Antibody substitutions against ribosomal protein bS6m

The target is small ribosomal subunit protein bS6m from Sordariomycetes: MLYEIIGIARPGNIAEIKELVLTAGQLVLRNGGVIRDISNWGVFLLPSPISKHQVRHRRGHYFVMRYDAGVQAHAIVRDNLAIDPRILRSTGVKLGNGKLDNLSKFGKIPWRSLE

The starting Fv, numbered sequentially along each chain: VH: QITLKESGPTLVKPTQTLTLTCTFSGFSLSTSPVLVSWIRQPPGKALEWLALIVGYMDYPNNPSLKSRLTVTKDTSKNQVVLTMTNMDPVDTATYYCARLSPDMYAEYWGQGTLVTVSS VL: DIQMTQSPSSLSTSVGDRVTITCRASQGIDDFVAWYQQKPGKAPKLLIYEASTLQSGVASRFSGSGSGTDFTFTISSLQPEDVATYFCQQYYKVPYTFGQGTKLEIK

Modelled complex:
């Protein structure tokens, strides 16, 4: 199945973002998945403040990962991100209906990092 | 230049579902962050925020309308779609879509579309 | 929800006059305030963001100030083309909310 995770990390350290997506990508691969895309969306004002570990955040660094995985592999990745102290919020979405023609539109490059 | 255009029916009967489409030009929803809001304005009244999409993530819609609103994306058509169920005459308004800056203020607005709800 | 109370509801004044419109938030919202101009039959146009930053292409006679809960929008010298309704908006947190508007007319 094709999944998309949107993550919001605490801002200010691009190395943390690269490490987060690298670790999550390795979890996908170890669990038999395939990486389709990794995108760095940049820093945005949060629609509402998020407090985490006694720090109130107004901005977040958004990144997006798209990958093919089984349900269990997706759950492992989602749960790993949910407990990471560098992540302010993350949301997983199942893309398309899983038919081959929908998957063929997502490109062939495993991922890249944008700064 | 970035432009937005709302499209959909101008007349809806009570209890029907409204579907409005916002079509973007000058940037691509497939290669750029989606920062879109839906806003409405009843005739002669204040603007009312309806919904927000940041990236592919739906943030909470207006809480008073939450159960009636769905916002979806069609990146292949460069469109964002608002669906609002159980329309009532009080929902008569001009509906706008807007593109937000990364700091969440509305930089670009569509021209708006008036939706009248009457039997 | 954060209430934005805008004052006055309407204002009639002369070309060249200084115009002042205020907006008060029901809680602290730092400087996350935008001001919009809306002419009849048109979509709103952004004038000011971050309480005081002028949007590109907007005339310098428009200005804004304030932080926390009390915000002011000023037109230093009213021009005929400034006849419109003006709205403040908070974007500190969802749901985003607007003031009820100020109709500005020329005598």
């Amino acid at each position: 199945m094709l999944y998309e995770i949107i993550g919001i990390a605490r801002p200010g350290n691009i190395a943390e973002i690269k490490e987060l997506v690298l670790t999550a990508g390795q979890l996908v691969l170890r669990n038999g998945g395939v990486i389709r895309d990794i995108s760095n969306w940049g820093v945005f004002l949060l629609p509402s403040p998020i407090s985490k570990h006694q720090v109130r955040h107004r901005r977040g660094h958004y990144f997006v990962m798209r990958y093919d995985a089984g349900v269990q592999a997706h759950a492992i990745v989602r749960d790993n991100l949910a407990i990471d102290p560098r992540i302010l919020r993350s949301t997983g979405v199942k893309l398309g209906n899983g038919k081959l023609d929908n998957l063929s539109k997502f490109g062939k490059i495993p991922w890249r990092s944008l700064e | 230049q970035i432009t937005l255009k709302e499209s959909g029916p101008t007349l809806v009967k009570p209890t029907q579902t409204l579907t409005l489409t916002c079509t973007f030009s000058g940037f691509s929803l497939s290669t750029s962050p989606v920062l879109v809001s839906w806003i409405r304005q009843p005739p002669g009244k204040a603007l009312e925020w309806l919904a927000l999409i940041v990236g592919y993530m739906d943030y909470p819609n207006n809480p008073s309308l939450k159960s009636r609103l769905t916002v979806t994306k069609d990146t292949s058509k460069n469109q964002v779609v608002l669906t609002m169920t159980n329309m009532d005459p009080v929902d008569t308004a001009t509906y706008y879509c807007a593109r937000l800056s990364p700091d969440m203020y509305a930089e670009y607005w569509g021209q708006g579309t008036l939706v009248t709800v009457s039997s | 929800d954060i209430q934005m109370t805008q004052s006055p509801s309407s204002l009639s004044t002369s070309v060249g006059d200084r115009v002042t419109i205020t907006c008060r938030a029901s809680q602290g919202i730092d400087d996350f305030v935008a001001w919009y101009q809306q002419k009849p039959g048109k979509a709103p146009k952004l004038l000011i963001y971050e309480a005081s930053t002028l949007q590109s292409g907007v005339a310098s006679r428009f200005s804004g100030s304030g932080s926390g809960t009390d915000f002011t929008f000023t037109i230093s010298s009213l021009q005929p083309e400034d006849v419109a309704t003006y709205f403040c908006q908070q974007y500190y947190k969802v749901p985003y909310t607007f003031g009820q508007g100020t109709k500005l007319e020329i005598k």

All structures and binding effects described here are computed predictions, not measurements.

1. Heavy L52F enlarges a CDR-H2 leucine that rests against target Pro47. Predicted binding is far weaker, and the starting design stays. The complex cannot be modelled reliably, so there are no new contacts to interpret, though the ring may simply be too bulky here.

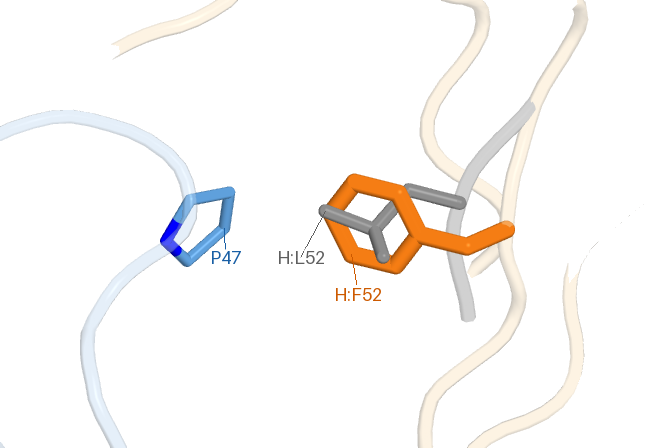
Heavy L52F beside target Pro47, with the old side chain gray, the new one orange and the target blue. Each close-up shows one of several predicted models, with close polar atoms joined by dashes; the discussion ignores those that don't recur across predictions.

2. Heavy P102R replaces a CDR-H3 proline that touches target Phe44 and shares a backbone hydrogen bond with target Leu45. The substitution is predicted to improve binding and is carried forward. Arginine keeps both contacts and adds a hydrogen bond to the backbone of target Trp41, a residue that heavy Val54 now touches too. The likely advantage is a long side chain with hydrogen bond donors, which proline lacks.

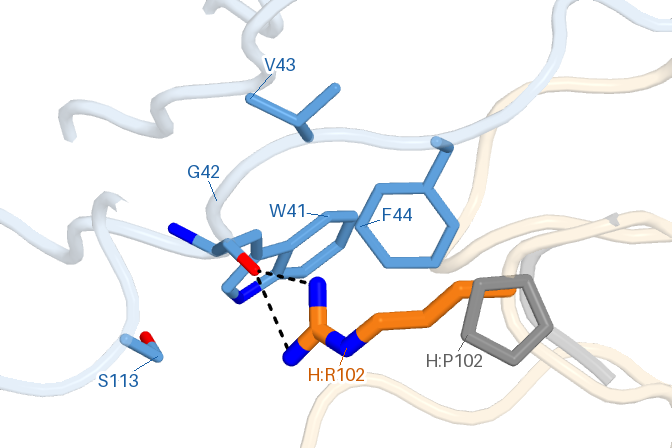
Heavy P102R with target Trp41, Gly42, Val43 and Phe44.

3. This variant combines heavy P33M and L35W in CDR-H1 with light F32Y in CDR-L1. On the target, the proline touches Trp41 and Phe44, the leucine Phe44, and the phenylalanine Leu45 and Arg58. Predicted binding is about the same, so the variant is not kept. Those contacts persist, and heavy Trp35 also reaches target Pro47 and Tyr62. However, heavy Met104 and Val54 respectively lose these same partners, suggesting that packing is merely redistributed.

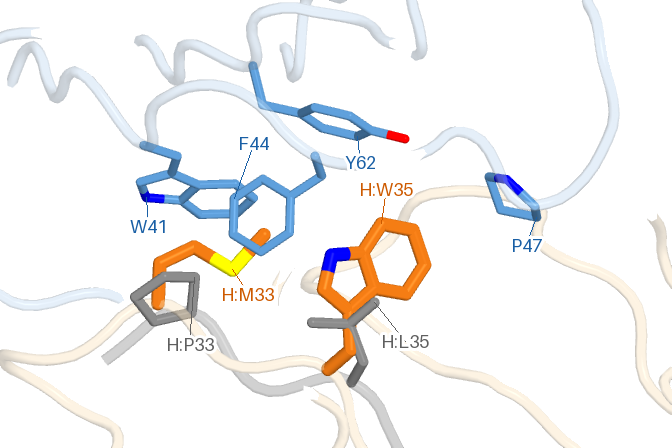
Heavy P33M and L35W with target Trp41, Phe44, Pro47 and Tyr62.

4. Heavy V54L and R102K come with light V94N. Heavy Val54 touches target Trp41 and Tyr62, and heavy Arg102 holds target Trp41, Phe44 and Leu45. Light Val94, in CDR-L3, lies against target Pro47 and hydrogen-bonds through its backbone to target Pro47 and Ser48. The variant comes out behind in the prediction. Leucine adds target Phe44 and lysine preserves arginine's contacts, but asparagine retains only the backbone bond to target Pro47. Nearby, light Tyr92 loses target Pro49 and Arg56, and light Lys93 loses target Ser48. A loosened CDR-L3 is the plausible cause, although no substitution is isolated.

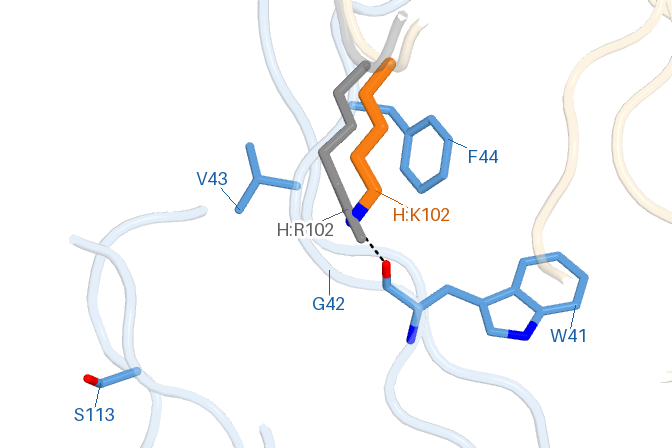
Heavy R102K with target Trp41, Gly42, Val43 and Phe44.

5. Heavy Y56G removes a CDR-H2 ring lying against target Glu4 and Leu95, while light F32Y adds a hydroxyl to the ring touching target Leu45 and Arg58. The modelled interface improves, and both substitutions enter the best design so far. Glycine only grazes target Ile6, the new tyrosine keeps the same partners, and heavy Val54 and Met104 lose target Trp41 and Pro47 respectively. These contacts do not explain the gain. Glycine may relieve crowding or loop strain, but its effect is not separated from the tyrosine's.

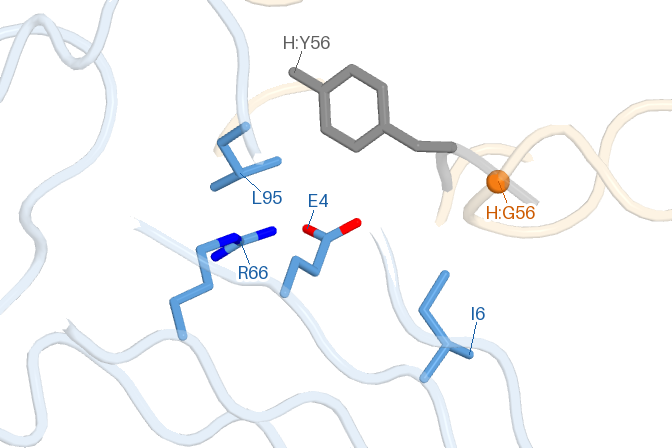
Heavy Y56G with target Glu4, Ile6, Arg66 and Leu95.

6. Heavy S32G trims a CDR-H1 serine that has no consistent contact with the target. The prediction is essentially unchanged, and the best design so far stands. Glycine finds no stable partner either, so this side chain probably matters little in this pose.

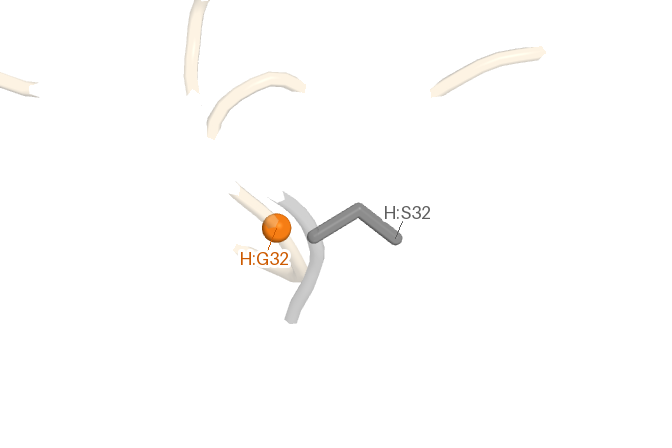
Heavy S32G, with no target residue near enough to be drawn.

7. Heavy S32G is now joined by heavy V54I and P60E in CDR-H2. The serine and proline have no lasting target contacts, while the valine touches target Phe44 and Tyr62. This is a far better predicted binder, and all three substitutions are carried forward. In a shifted pose, heavy Glu60 forms a salt bridge with target Arg89 and leans on target Pro47. Heavy Ile54 sits against target Trp41, which heavy Gly32 just brushes. Heavy Gly56 gains a backbone hydrogen bond to target Glu4, and heavy Met57 and Tyr59 reach target Val93 and Ile6 respectively, though some contacts elsewhere disappear. The new charge pair and resettled CDR-H2 are likely contributors, but the credit belongs to the combination.

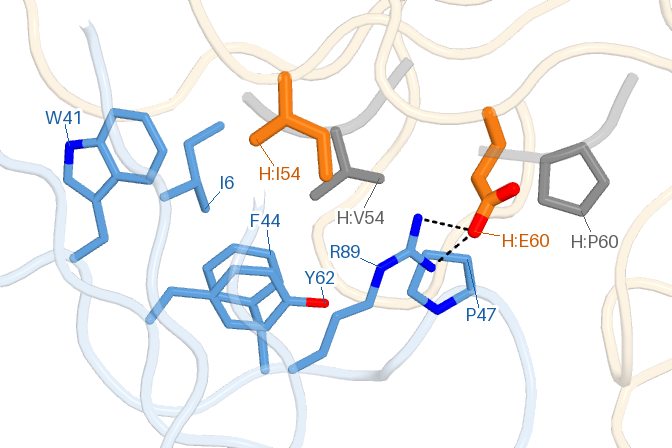
Heavy V54I and P60E with target Trp41, Phe44, Pro47, Tyr62 and Arg89.

8. Heavy R102I replaces the arginine that touches target Phe44 and hydrogen-bonds to the backbones of target Trp41 and Leu45. It is predicted to impair binding. Isoleucine still meets target Phe44, but both hydrogen bonds go, and light Val94 slips off target Pro47. A nonpolar side chain cannot replace arginine's donors, and branching close to the main chain may disturb the backbone pairing.

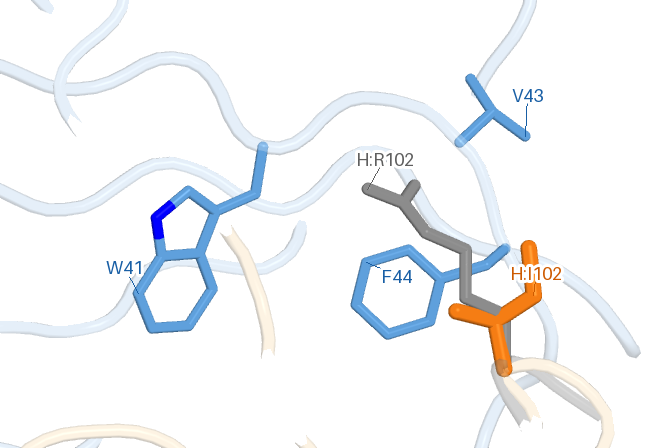
Heavy R102I with target Trp41, Val43 and Phe44.

9. Light Y92A shortens a CDR-L3 tyrosine that lies against target Pro49 and Arg58, hydrogen-bonds to target Arg56, and bonds through its backbone to target Arg58. The modelled interface deteriorates sharply. Alanine makes only glancing contact with the target's Leu46, Pro47, Pro49 and Arg58, and heavy Gly56 and Tyr59 lose contacts too. As this is a single substitution, it suggests that the tyrosine anchors the light chain and helps position the whole Fv.

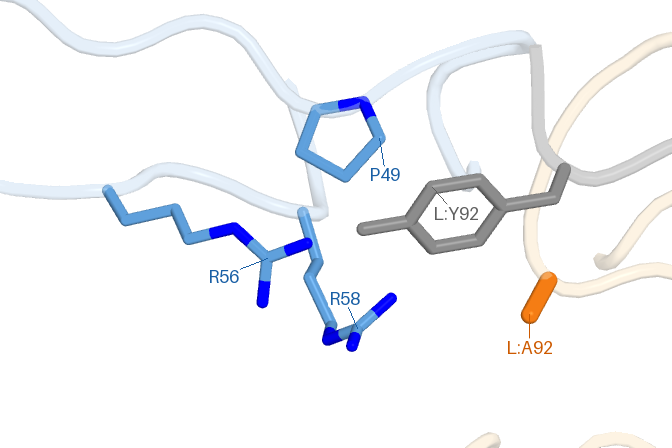
Light Y92A with target Pro49, Arg56 and Arg58.

10. Heavy M57Y and Y59I both alter CDR-H2. The methionine touches target Val93, while the tyrosine spans target Ile6, Pro47, Arg89 and Thr91 and hydrogen-bonds to that arginine. Predicted binding is weaker. Heavy Tyr57 covers target Val93 and Leu95, but heavy Ile59 makes only a backbone hydrogen bond to target Arg89, and light Tyr96 lets go of target Pro47. Losing the broad ring at heavy position 59 probably outweighs the added packing, though neither substitution is tested alone.

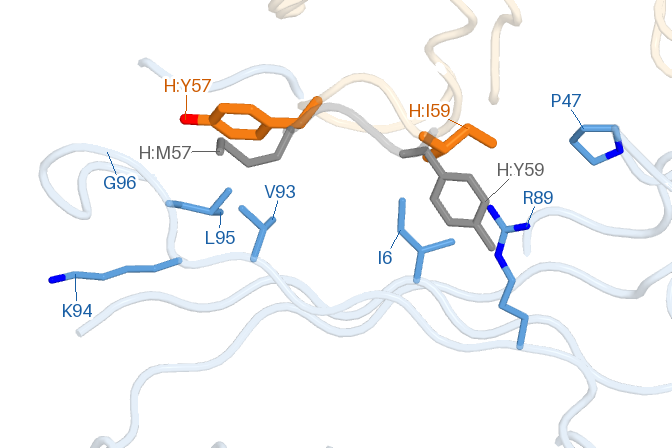
Heavy M57Y and Y59I with target Ile6, Pro47, Arg89, Val93 and Leu95.

11. Heavy G55Y is paired with light Y92D. The CDR-H2 glycine skims target Glu4, Ile6 and Trp41, and the tyrosine engages target Pro49, Arg56 and Arg58. The pair comes out far behind in the prediction. The pose moves, and heavy Tyr55 meets target Trp41 while heavy Ile54 loses it. Light Asp92 forms a salt bridge with target Arg58 but reproduces none of the tyrosine's interactions. That fits the alanine result, although extra bulk in CDR-H2 could also contribute.

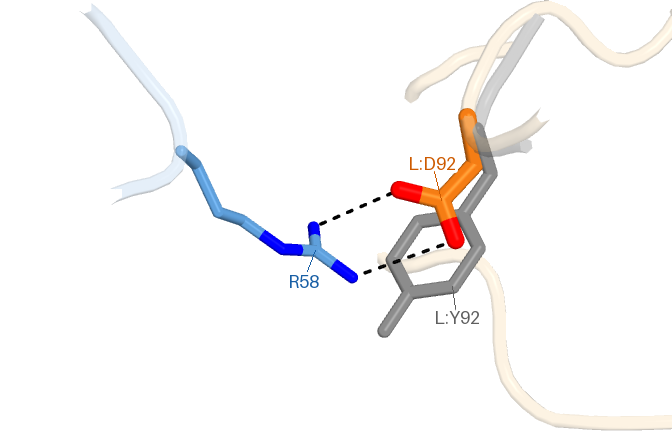
Light Y92D beside target Arg58, with the old binder laid onto the new pose.

12. Heavy R102Y and D103I accompany light Y32Q. On the target, the arginine holds Trp41, Phe44 and Leu45, the neighbouring aspartate forms a salt bridge with Arg59, and the light-chain tyrosine touches Leu45 and Arg58. The result is a poorer predicted binder. Heavy Tyr102 keeps target Phe44 and Leu45 but lacks the bond to target Trp41, and heavy Ile103 trades the salt bridge for contact with target Leu45. Target Arg58 gains a hydrogen bond from light Gln32 and a salt bridge from light Asp31. These apparently fail to offset the lost CDR-H3 polar contacts and CDR-L1 ring.

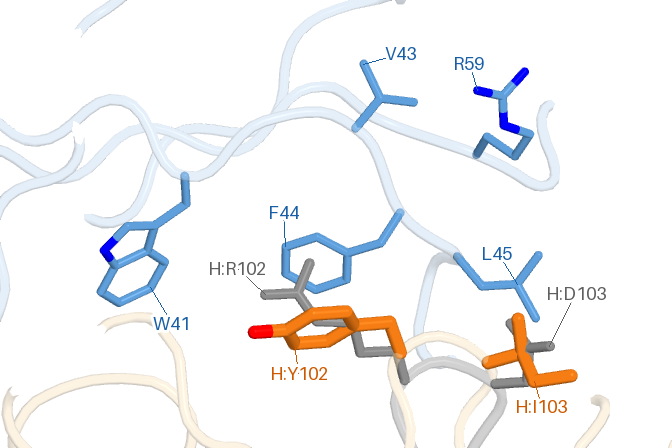
Heavy R102Y and D103I with target Trp41, Phe44, Leu45 and Arg59.

13. Heavy P33F, Y59S and D103M change each heavy-chain CDR. The proline touches target Trp41, the tyrosine covers target Ile6, Pro47, Arg89 and Thr91, and the aspartate pairs with target Arg59. Predicted binding is much weaker. In an altered pose, phenylalanine meets target Trp41 and Phe44, and methionine meets target Phe44, Leu45 and Arg59, but serine has no steady partner. The added hydrophobic contacts seem a poor exchange for the tyrosine and the salt bridge, though the individual costs are unknown.

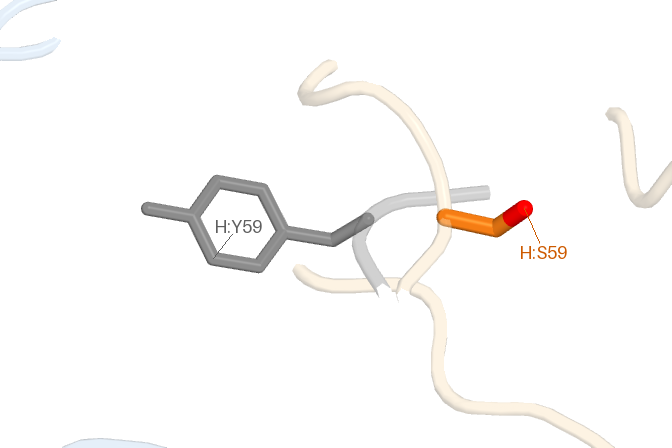
Heavy Y59S, with the old binder laid onto the new pose and no target residue near enough to be drawn.

14. Heavy L35V is combined with light Y32Q and Y92F. The leucine touches target Phe44, light Tyr32 touches target Leu45 and Arg58, and light Tyr92 engages target Pro49, Arg56 and Arg58. Together they are predicted to impair binding severely. Valine keeps target Phe44, and glutamine touches target Leu45 while hydrogen-bonding to target Arg58. Light Phe92 retains only packing against target Arg58. The missing hydroxyl would account for the lost bond to target Arg56, but the other substitutions may share responsibility for the decline.

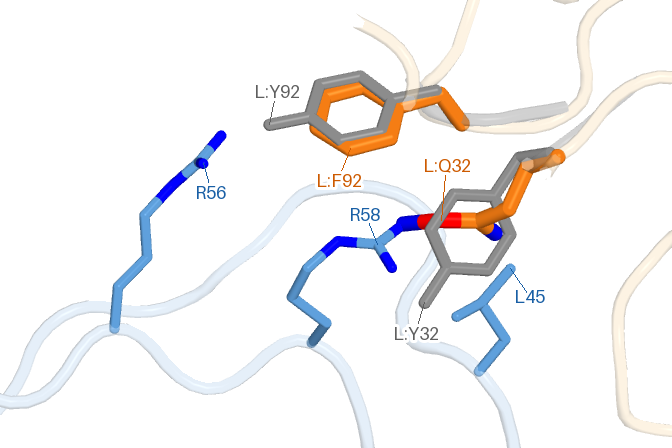
Light Y92F and Y32Q with target Leu45, Arg56 and Arg58, the old binder laid onto the new pose.

15. Heavy M57V puts a shorter, branched side chain in place of the methionine touching target Val93. The modelled interface deteriorates. Valine reaches target Ile6, Thr91 and Val93, while heavy Tyr59 exchanges target Ile6 for Ile8. The contacts offer no clear explanation, and they show that touching more residues need not strengthen predicted binding.

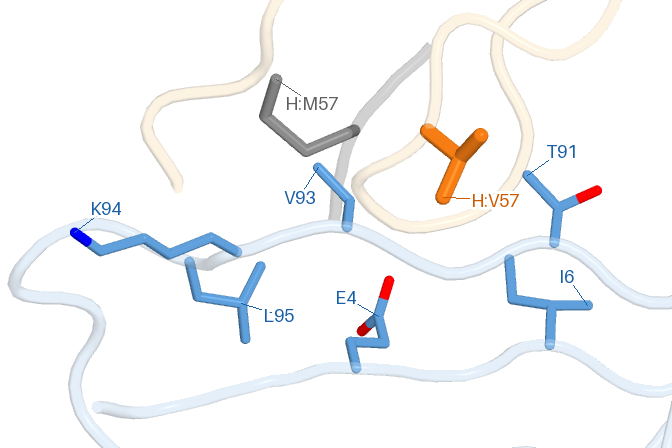
Heavy M57V with target Ile6, Thr91 and Val93.

The best design overall is variant 7, carrying heavy S32G, V54I, Y56G, P60E and P102R plus light F32Y. It is a far better predicted binder than the start, with a confidently modelled interface.

Its sequence is: VH: QITLKESGPTLVKPTQTLTLTCTFSGFSLSTGPVLVSWIRQPPGKALEWLALIIGGMDYENNPSLKSRLTVTKDTSKNQVVLTMTNMDPVDTATYYCARLSRDMYAEYWGQGTLVTVSS VL: DIQMTQSPSSLSTSVGDRVTITCRASQGIDDYVAWYQQKPGKAPKLLIYEASTLQSGVASRFSGSGSGTDFTFTISSLQPEDVATYFCQQYYKVPYTFGQGTKLEIK

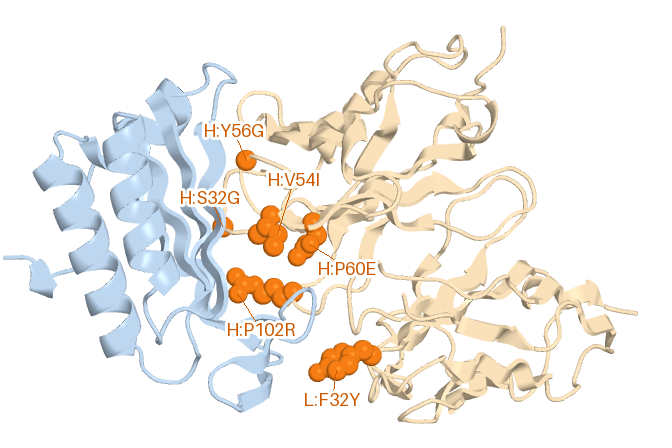
The final complex, with the target pale blue, the binder pale orange and side chains that differ from the start as orange spheres.

The predictions favor a binder that covers the target's hydrophobic Trp41, Phe44, Leu45 and Pro47 and supplies polar partners around them. Heavy Pro33, Leu35, Leu52, Ile54 and Met104, with light Tyr32 and Val94, provide much of that cover. Single substitutions give the clearest support to tyrosine at light 92, against target Pro49, Arg56 and Arg58, and to arginine at heavy 102, where a long donor reaches the target backbone. They also favor methionine over valine at heavy 57.

Evidence from combinations is less direct, but points to tyrosine at heavy 59, glycine at heavy 56, and acidic residues at heavy 60 and 103 facing target Arg89 and Arg59 respectively. The predictions argue against phenylalanine at heavy 52, isoleucine at heavy 102 and small replacements for light Tyr92. More tentatively, they discourage removing the ring of heavy Tyr59 or trading the salt bridge of heavy Asp103 for hydrophobic contact.